# A nanobody against a DUF6883 domain

The binder covers a patch of helices, strands and loops on a DUF6883 domain-containing protein from Alphaproteobacteria. This surface mixes exposed hydrophobic side chains with charged ones, including several lysines.

Target sequence: MPVLPNIDEAVVETAKISDYLLSESHPQGSTKAQYFMRFGFDASRPEEFQAAIMLHAKHNEVTASERNRFGVKHVIEGPLETPDGRNPVVRSIWFIAENEAAPRLVTVVPIGSGRQ

Starting nanobody: EVQLVESGGGVVQPGGSLRLSCAASGFTFSIAAMYWYRQAAGIERELIAAILRSGYTLYVDSVKGRFTISRDNSENTMYLQMNSLRAEDTGLYYCARRTGDDDVSFSESKVDSWGQGTLVTVSS

Co-folded model of the target and the binder:
């Protein structure tokens, strides 16, 4: 099926990782941080999580796309390669703003519960 | 409790400028996505600008190039600098915060906090 458009220009902002997705102190993000760190990611090395998210986007298909007045949102679902090798299934959400080319990471959400 | 308080509205001539402020409290402002909406008379409220969690900014075409959204995390305040104002910019301007991780899902049903609104009147 389709791949994320312009994936080679995709942006995963470091602040999104260090201040939200892997932040245990974030009031709204701490549960996600606990989840991802359980699989071996470390907030002191955000580049490893960035790399895993990029591989996730490159290796899995877009499962949904939605246009709004600001651009196009793309949803990708599939395994995330984790340091501990358990590779849980996650959903990453990407946004391509109108008149821009590069997809930007919005969030990553656990969806595969093969852990139980 | 989340509170959002808009200020800076007023009456201005076409071509003029205004700077709106949204003072925020009751949540961790520095990492929140924040939004400006406006409502003209007889029209549903519309999203016009956003500053996402990453700091990335989005604008509808009708204001792009004229309006600039920004934030000052030390003051817990978001701003909307409005330049080259036009009559169609007249309306009530609201700041908003939304629930959830998806800061590019722009449905009003996900807004969990609104300000009271500040009125901008562009009179010719």
């Amino acid at each position: 099926m389709p791949v994320l458009p312009n994936i080679d220009e995709a942006v995963v902002e470091t602040a999104k990782i260090s201040d939200y997705l892997l932040s245990e102190s974030h009031p709204q993000g701490s549960t996600k941080a606990q989840y991802f760190m359980r699989f071996g990611f470390d907030a002191s090395r955000p580049e490893e999580f960035q790399a895993a998210i990029m591989l996730h986007a490159k290796h899995n298909e877009v499962t949904a796309s939605e246009r709004n007045r600001f651009g196009v949102k793309h949803v990708i679902e599939g395994p995330l390669e984790t340091p501990d090798g358990r590779n849980p299934v996650v959903r990453s959400i990407w946004f391509i703003a109108e008149n821009e080319a590069a997809p930007r990471l919005v969030t990553v959400v656990p969806i595969g519960s093969g852990r139980q | 409790e989340v509170q959002l308080v808009e200020s800076g509205g007023g009456v201005v001539q076409p071509g003029g400028s205004l700077r709106l402020s949204c003072a925020a409290s009751g949540f961790t402002f520095s990492i929140a996505a924040m939004y400006w909406y406006r409502q003209a008379a007889g029209i549903e409220r519309e999203l016009i600008a956003a500053i996402l969690r990453s700091g990335y900014t989005l604008y509808v075409d009708s204001v792009k190039g004229r309006f600039t959204i920004s934030r000052d995390n030390s003051e817990n305040t978001m701003y909307l600098q409005m330049n080259s104002l036009r009559a169609e910019d007249t309306g009530l301007y609201y700041c908003a915060r939304r629930t959830g991780d998806d800061d590019v899902s722009f449905s009003e049903s996900k807004v969990d906090s609104w300000g009271q609104g500040t009125l901008v009147t562009v009179s010719s």

All structures here, and all verdicts on whether binding strengthens, weakens or holds, are computed rather than measured. Numbering runs sequentially along each chain, without an antibody scheme, and residues belong to the binder unless marked as the target's. Each round modifies the incumbent, the best design so far, and its substitutions carry forward only if the variant ranks higher.

## Contacts across the three CDRs

Round 1 combines I31->T, R53->I, Y56->F and F106->Y. I31 rests on target H26, R53 grazes target K16, Y20 and Q28, Y56 hydrogen-bonds to target E100, and F106 lies against target N68 and F70. The set is predicted to destabilize the complex. No reliable pose emerges, so the cause stays open.

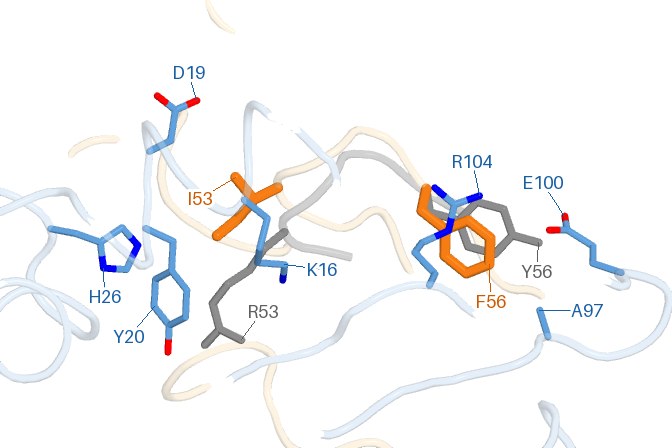
Y56->F and R53->I are shown near target K16, Y20 and E100, with old side chains gray, new ones orange and target residues blue. These views use one predicted model apiece and draw its polar contacts as dashes; the text goes by what most predictions agree on, which may be fewer bonds.

Round 2 tries Y59->W, R97->Y and F106->L. Y59 skims target F70, R97 has no lasting contact, and F106 meets target N68 and F70. Predicted stability falls, and the model is too uncertain to show why.

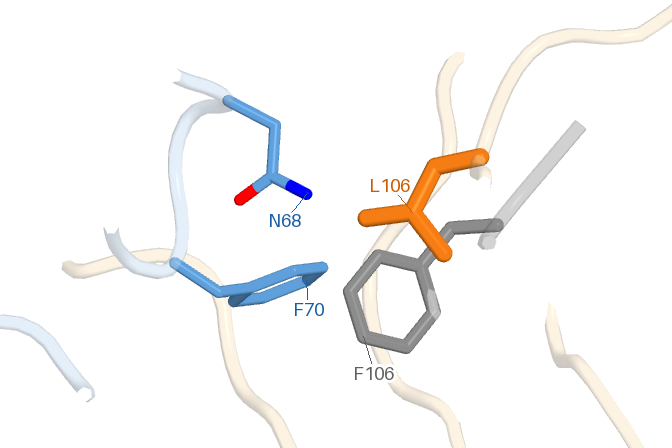
F106->L is shown beside target N68 and F70.

Round 3 makes I31->S, S54->Y and D103->E. I31 touches target H26, S54 hydrogen-bonds to target E13, and D103 forms a salt bridge with target K16. These substitutions are predicted to stabilize the complex and carry forward. S31 and E103 retain the old contacts, Y54 packs against target A15, K16 and D19, and R53 gains a hydrogen bond to target Q28. Broader coverage of the helical surface may explain the gain.

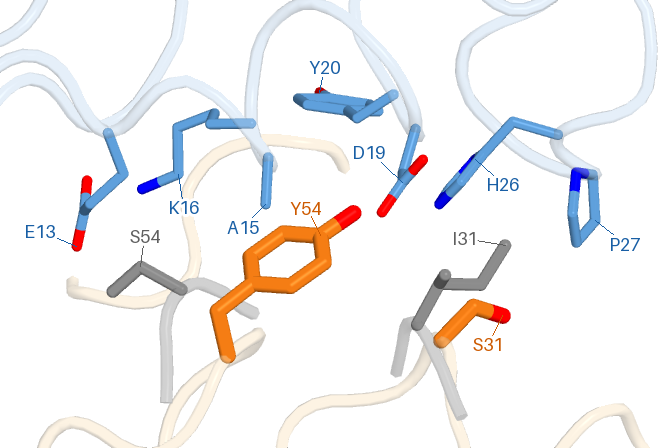
S54->Y and I31->S appear with target E13, K16, D19 and H26.

Round 4 pairs S31->T, beside target H26, with Y59->R, at the edge of target F70. Predicted stability is essentially unchanged, so the incumbent stays. T31 adds a hydrogen bond to target H26 while R59 remains peripheral: an extra bond need not improve a design.

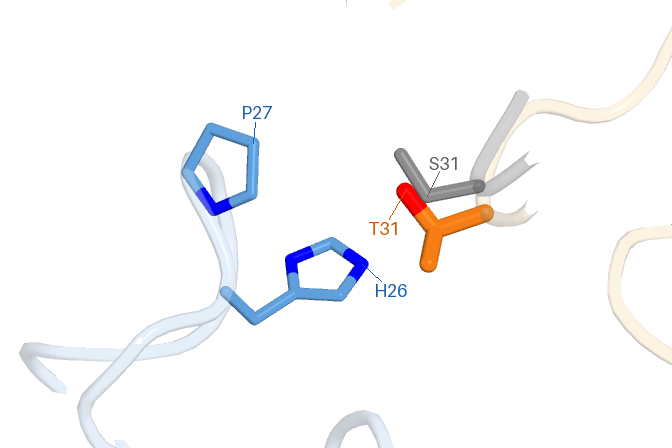
S31->T is shown with target H26 and P27.

## CDR3 and the target's lysines

Round 5 introduces D101->E and V104->Y. D101 bonds with target Y20 and K32 and touches target T107, while V104 nestles among target K73, F95 and V106. The pair is predicted to stabilize the complex, giving a new incumbent. E101 keeps both bonds and now packs against target Y20 and Q28, perhaps helped by its longer reach. Y104 retains a backbone hydrogen bond to target N68 but leaves target K73, and S31 and R53 also lose contacts. Neither substitution can be credited alone.

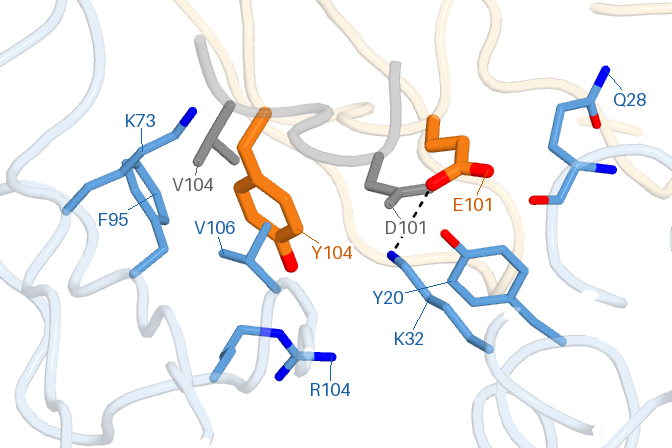
V104->Y and D101->E appear with target Y20, K32, F95 and V106.

Round 6 applies Y54->G, E103->D, Y104->V and S105->D. Y54 covers target A15 and K16, E103 pairs with target K16, Y104 contacts target F95 and V106, and S105 brushes target K73. The complex is predicted to become more stable, and all four carry forward.

G54 and D105 make little or no contact, but D103 adds packing against target V106, and V104 regains target K73. Elsewhere, T28 reaches target H26, S31 bonds to the backbone of target D19, and R53 forms a backbone hydrogen bond with target K16. Smaller side chains may let the loops settle more closely.

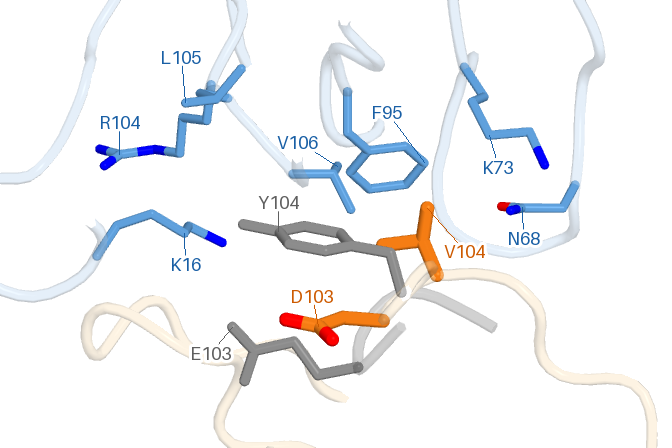
Y104->V and E103->D are drawn with target K16, K73, F95 and V106.

## The helical face and its neighbours

Round 7 tests R53->G and Y59->R. R53 engages target K16 and Y20, whereas Y59 only skims target F70. The pair is predicted to destabilize the complex greatly. G53 makes no lasting contact, and S31 loses its bond to target D19. Because Y59->R was tolerated in round 4, removing the arginine from target Y20 is the likelier cause.

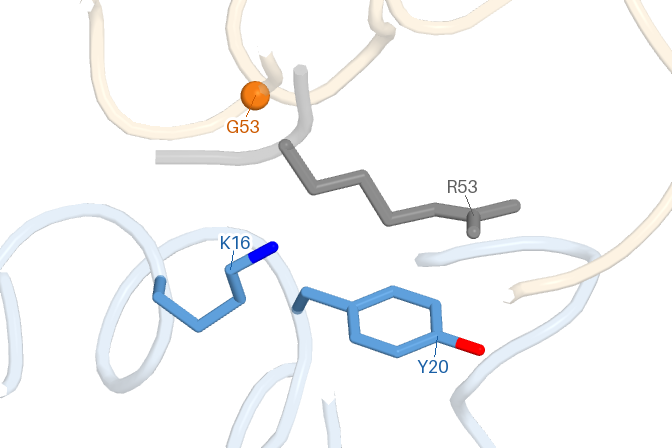
R53->G is shown beside target K16 and Y20.

Round 8 makes S31->N, R53->K and L58->I. S31 contacts target D19 and H26, R53 target K16 and Y20, and L58 target F70 and F95. Destabilization is predicted. K53 and I58 keep the same partners, but N31 only grazes its own, and D103 loses its salt bridge. These polar losses may account for the decline.

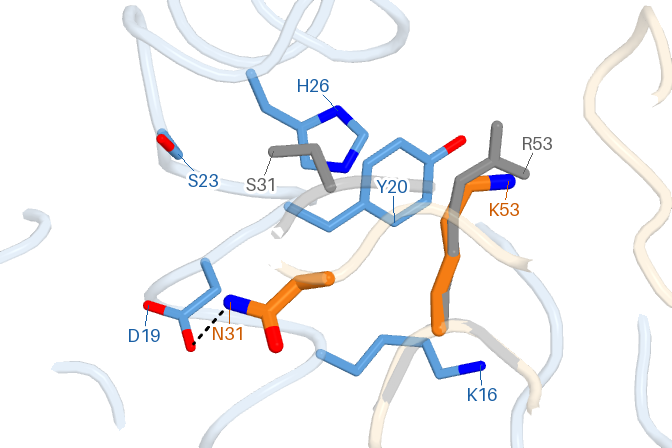
S31->N and R53->K appear with target K16, D19, Y20 and H26.

Round 9 combines G54->T, E101->T and D102->S. G54 lies loosely by target E13, A15 and K16, while E101 and D102 form salt bridges with target K32 and K73, respectively. Predicted stability drops sharply. There is no trustworthy pose, but losing two charges that complement lysines is a plausible cost.

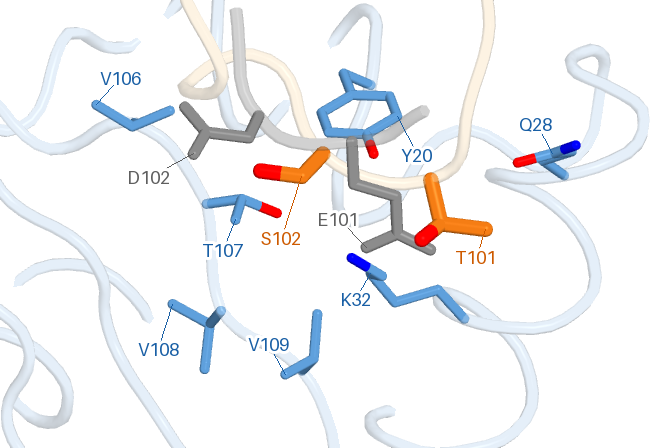
E101->T and D102->S are overlaid on the incumbent's pose near target Y20, K32 and T107.

Round 10 joins R53->G, at target K16 and Y20, with F106->Y, at target N68 and F70. Together they are predicted to destabilize the complex severely. The binder cannot be placed with confidence, though the result agrees with round 7.

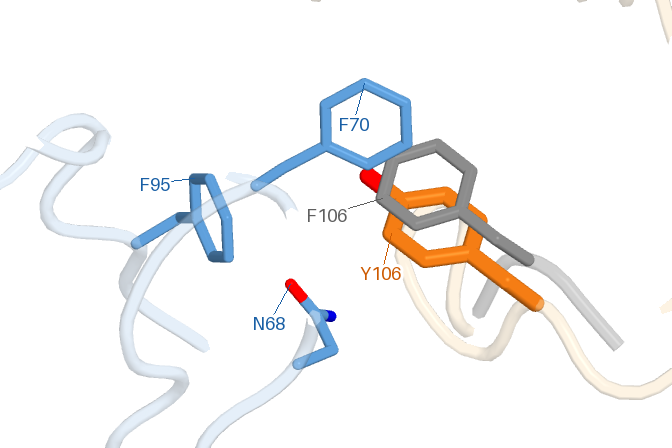
F106->Y is drawn with target N68, F70 and F95.

## CDR2 between strands and helix

Round 11 tries Y56->Q and F106->Y. Y56 lies against target A97, E100 and R104 and hydrogen-bonds to that glutamate, while F106 touches target N68 and F70. A large destabilization is predicted. Y106 keeps its partners, but Q56 retains only target R104, and S31 loses its bond to target D19. The missing ring at position 56 is the likelier problem.

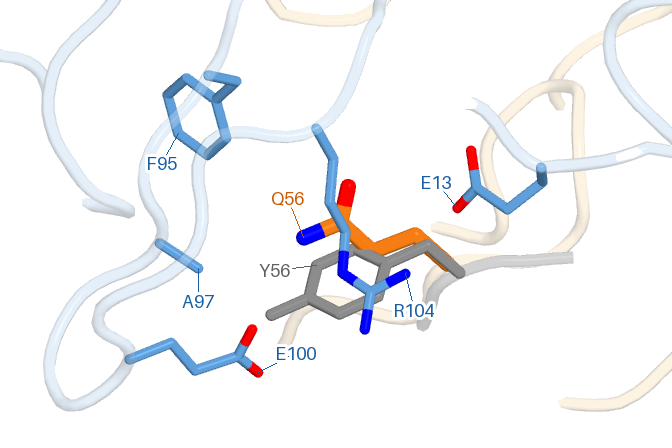
Y56->Q appears among target A97, E100 and R104.

Round 12 introduces S31->T, A33->S, Y56->I and D103->E. S31 contacts target D19 and H26, A33 has no steady partner, Y56 spans target A97, E100 and R104, and D103 meets target K16 and V106. The set is predicted to destabilize the complex strongly. E103 keeps its contacts, but I56 touches only target E13 and R104, T31 lacks the bond to target D19, and T28 leaves target H26. New framework bonds from E46 and K64 apparently cannot compensate.

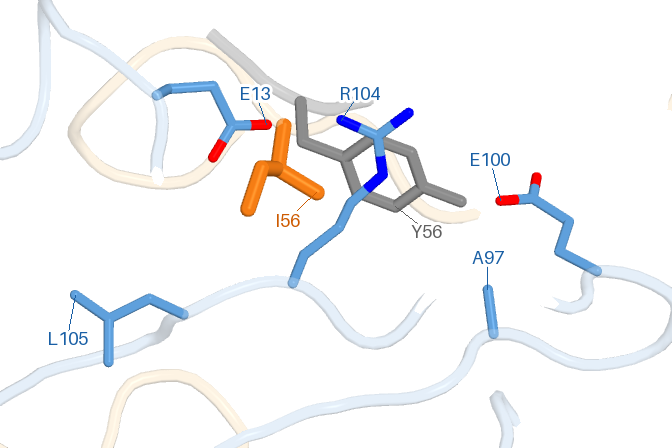
Y56->I is shown with target E13, A97, E100 and R104.

Round 13 pairs T28->N with R53->I. T28 bonds to the backbone of target S25 and touches target H26, while R53 engages target K16 and Y20. The modelled complex is much less stable. N28 bonds to target S25 without touching target H26, and I53 packs against both old partners without the backbone bond. Hydrophobic contact alone may be a poor replacement for arginine.

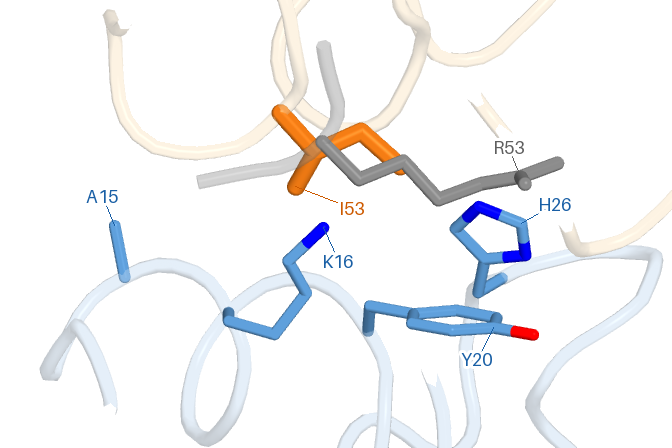
R53->I is drawn near target A15, K16 and Y20.

Round 14 makes S31->T, at target D19 and H26, and Y56->I, at target A97, E100 and R104. These are predicted to destabilize the complex greatly. I56 holds only target R104, T31 lacks the bond to target D19, and D103 loses its salt bridge. Alongside rounds 11 and 12, this suggests that tyrosine's reach and hydroxyl suit position 56, although it is never changed alone.

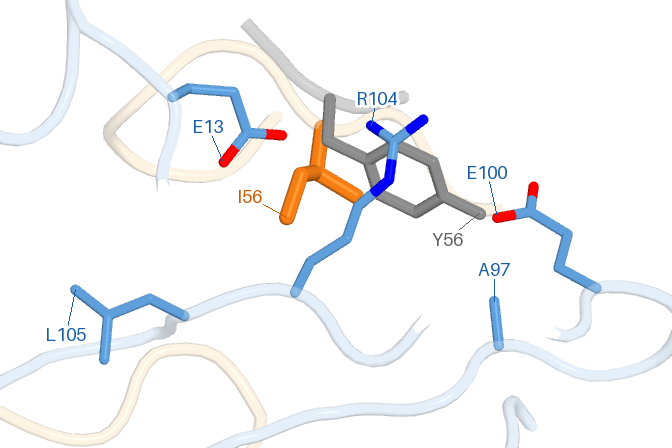
Y56->I appears beside target A97, E100 and R104.

## Charged contacts and the hydrophobic patch

Round 15 applies E101->I, D102->Q and D103->V to the residues paired with target K32, K73 and K16, respectively. A steep loss of stability is predicted. No dependable pose results, but neutralizing all three acids probably removes much of the attraction to these lysines.

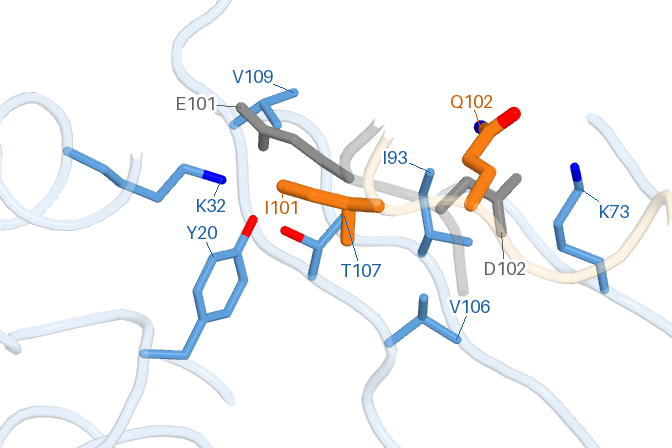
E101->I and D102->Q are overlaid on the incumbent's pose near target K32, K73 and T107.

Round 16 tests R53->W, at target K16 and Y20, with D102->V, at the salt bridge to target K73. The pair is predicted to destabilize the complex severely. W53 packs against both old partners and V102 against target V106, but positions 102 and 103 lose their salt bridges, and CDR1 sheds contacts. Added hydrophobic surface seemingly cannot repay those losses.

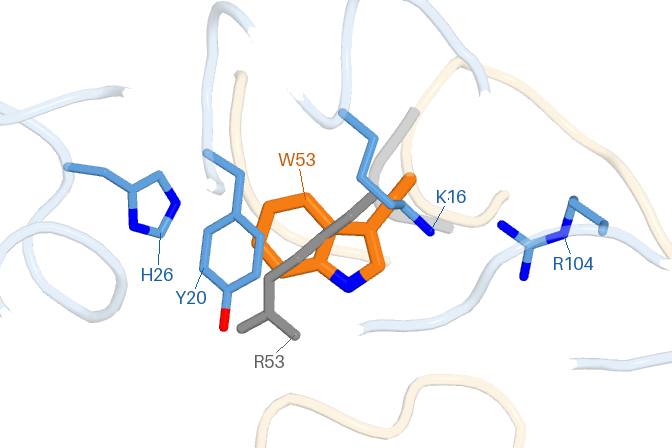
R53->W is shown with target K16, Y20 and H26.

Round 17 combines S30->N, R53->L, V104->L and F106->I. S30 grazes target D19, R53 meets target K16 and Y20, V104 packs against target K73 and F95, and F106 against target N68 and F70. Predicted stability falls far below the incumbent's. L53 keeps its partners, but L104 loses target K73, I106 loses target N68, and CDR1 loosens. Shape may matter here as much as hydrophobicity.

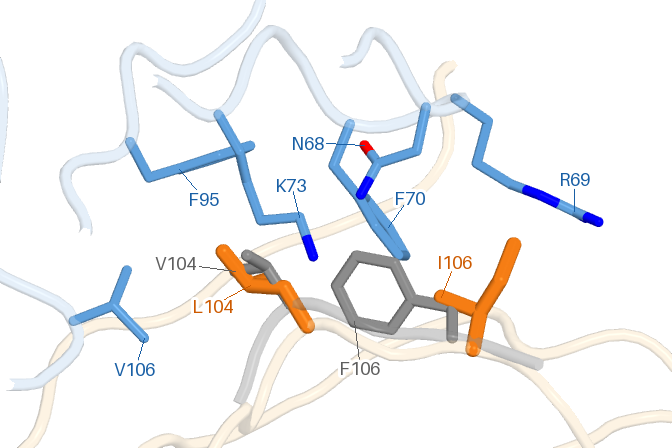
V104->L and F106->I appear with target N68, F70, K73 and F95.

Round 18 makes R53->Q, G54->K and L58->I. R53 contacts target K16 and Y20, G54 skims target E13, A15 and K16, and L58 rests on target F70 and F95. The set is predicted to destabilize the complex strongly. Without a reliable pose, contacts cannot explain the result.

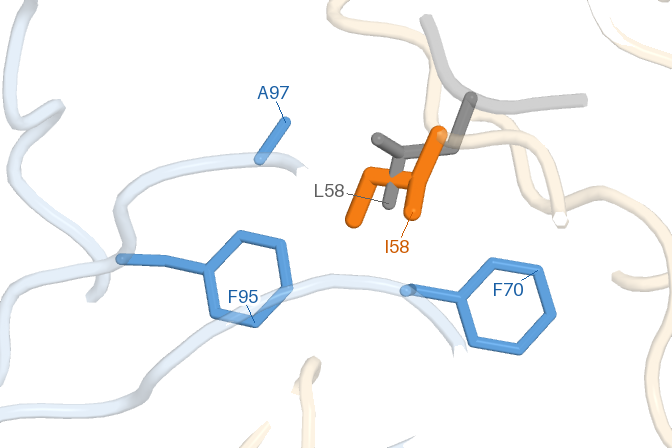
L58->I is drawn with target F70, F95 and A97.

## The whole interface

The best design comes from round 6 and is predicted to form a far more stable complex than the start, with moderate confidence in its modelled interface. Its net substitutions are I31->S, S54->G, D101->E and S105->D.

Final nanobody: EVQLVESGGGVVQPGGSLRLSCAASGFTFSSAAMYWYRQAAGIERELIAAILRGGYTLYVDSVKGRFTISRDNSENTMYLQMNSLRAEDTGLYYCARRTGEDDVDFSESKVDSWGQGTLVTVSS

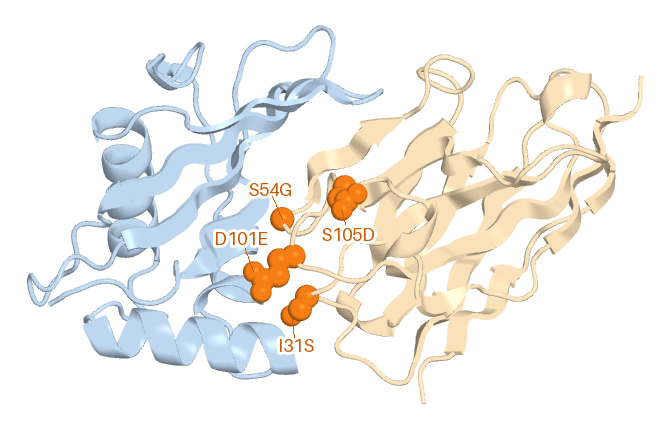
The final complex shows the target in pale blue, the binder in pale orange and side chains differing from the start as orange spheres.

The predictions favor an acidic CDR3, with E101, D102 and D103 facing target K32, K73 and K16. Beside it, hydrophobic L47, L58, V60, V104 and F106 cover the patch around target F70 and F95. In CDR2 they favor arginine at 53 against target Y20 and tyrosine at 56 reaching target E100. In CDR1, the small hydroxyl-bearing T28 and S31 bond to the target's backbone and flank target H26.

Most of these preferences are inferred from grouped substitutions. Within that limit, the predictions argue against neutralizing the acids at 101 to 103, replacing R53 or Y56, or assuming that a similar side chain can stand in for L58 or F106.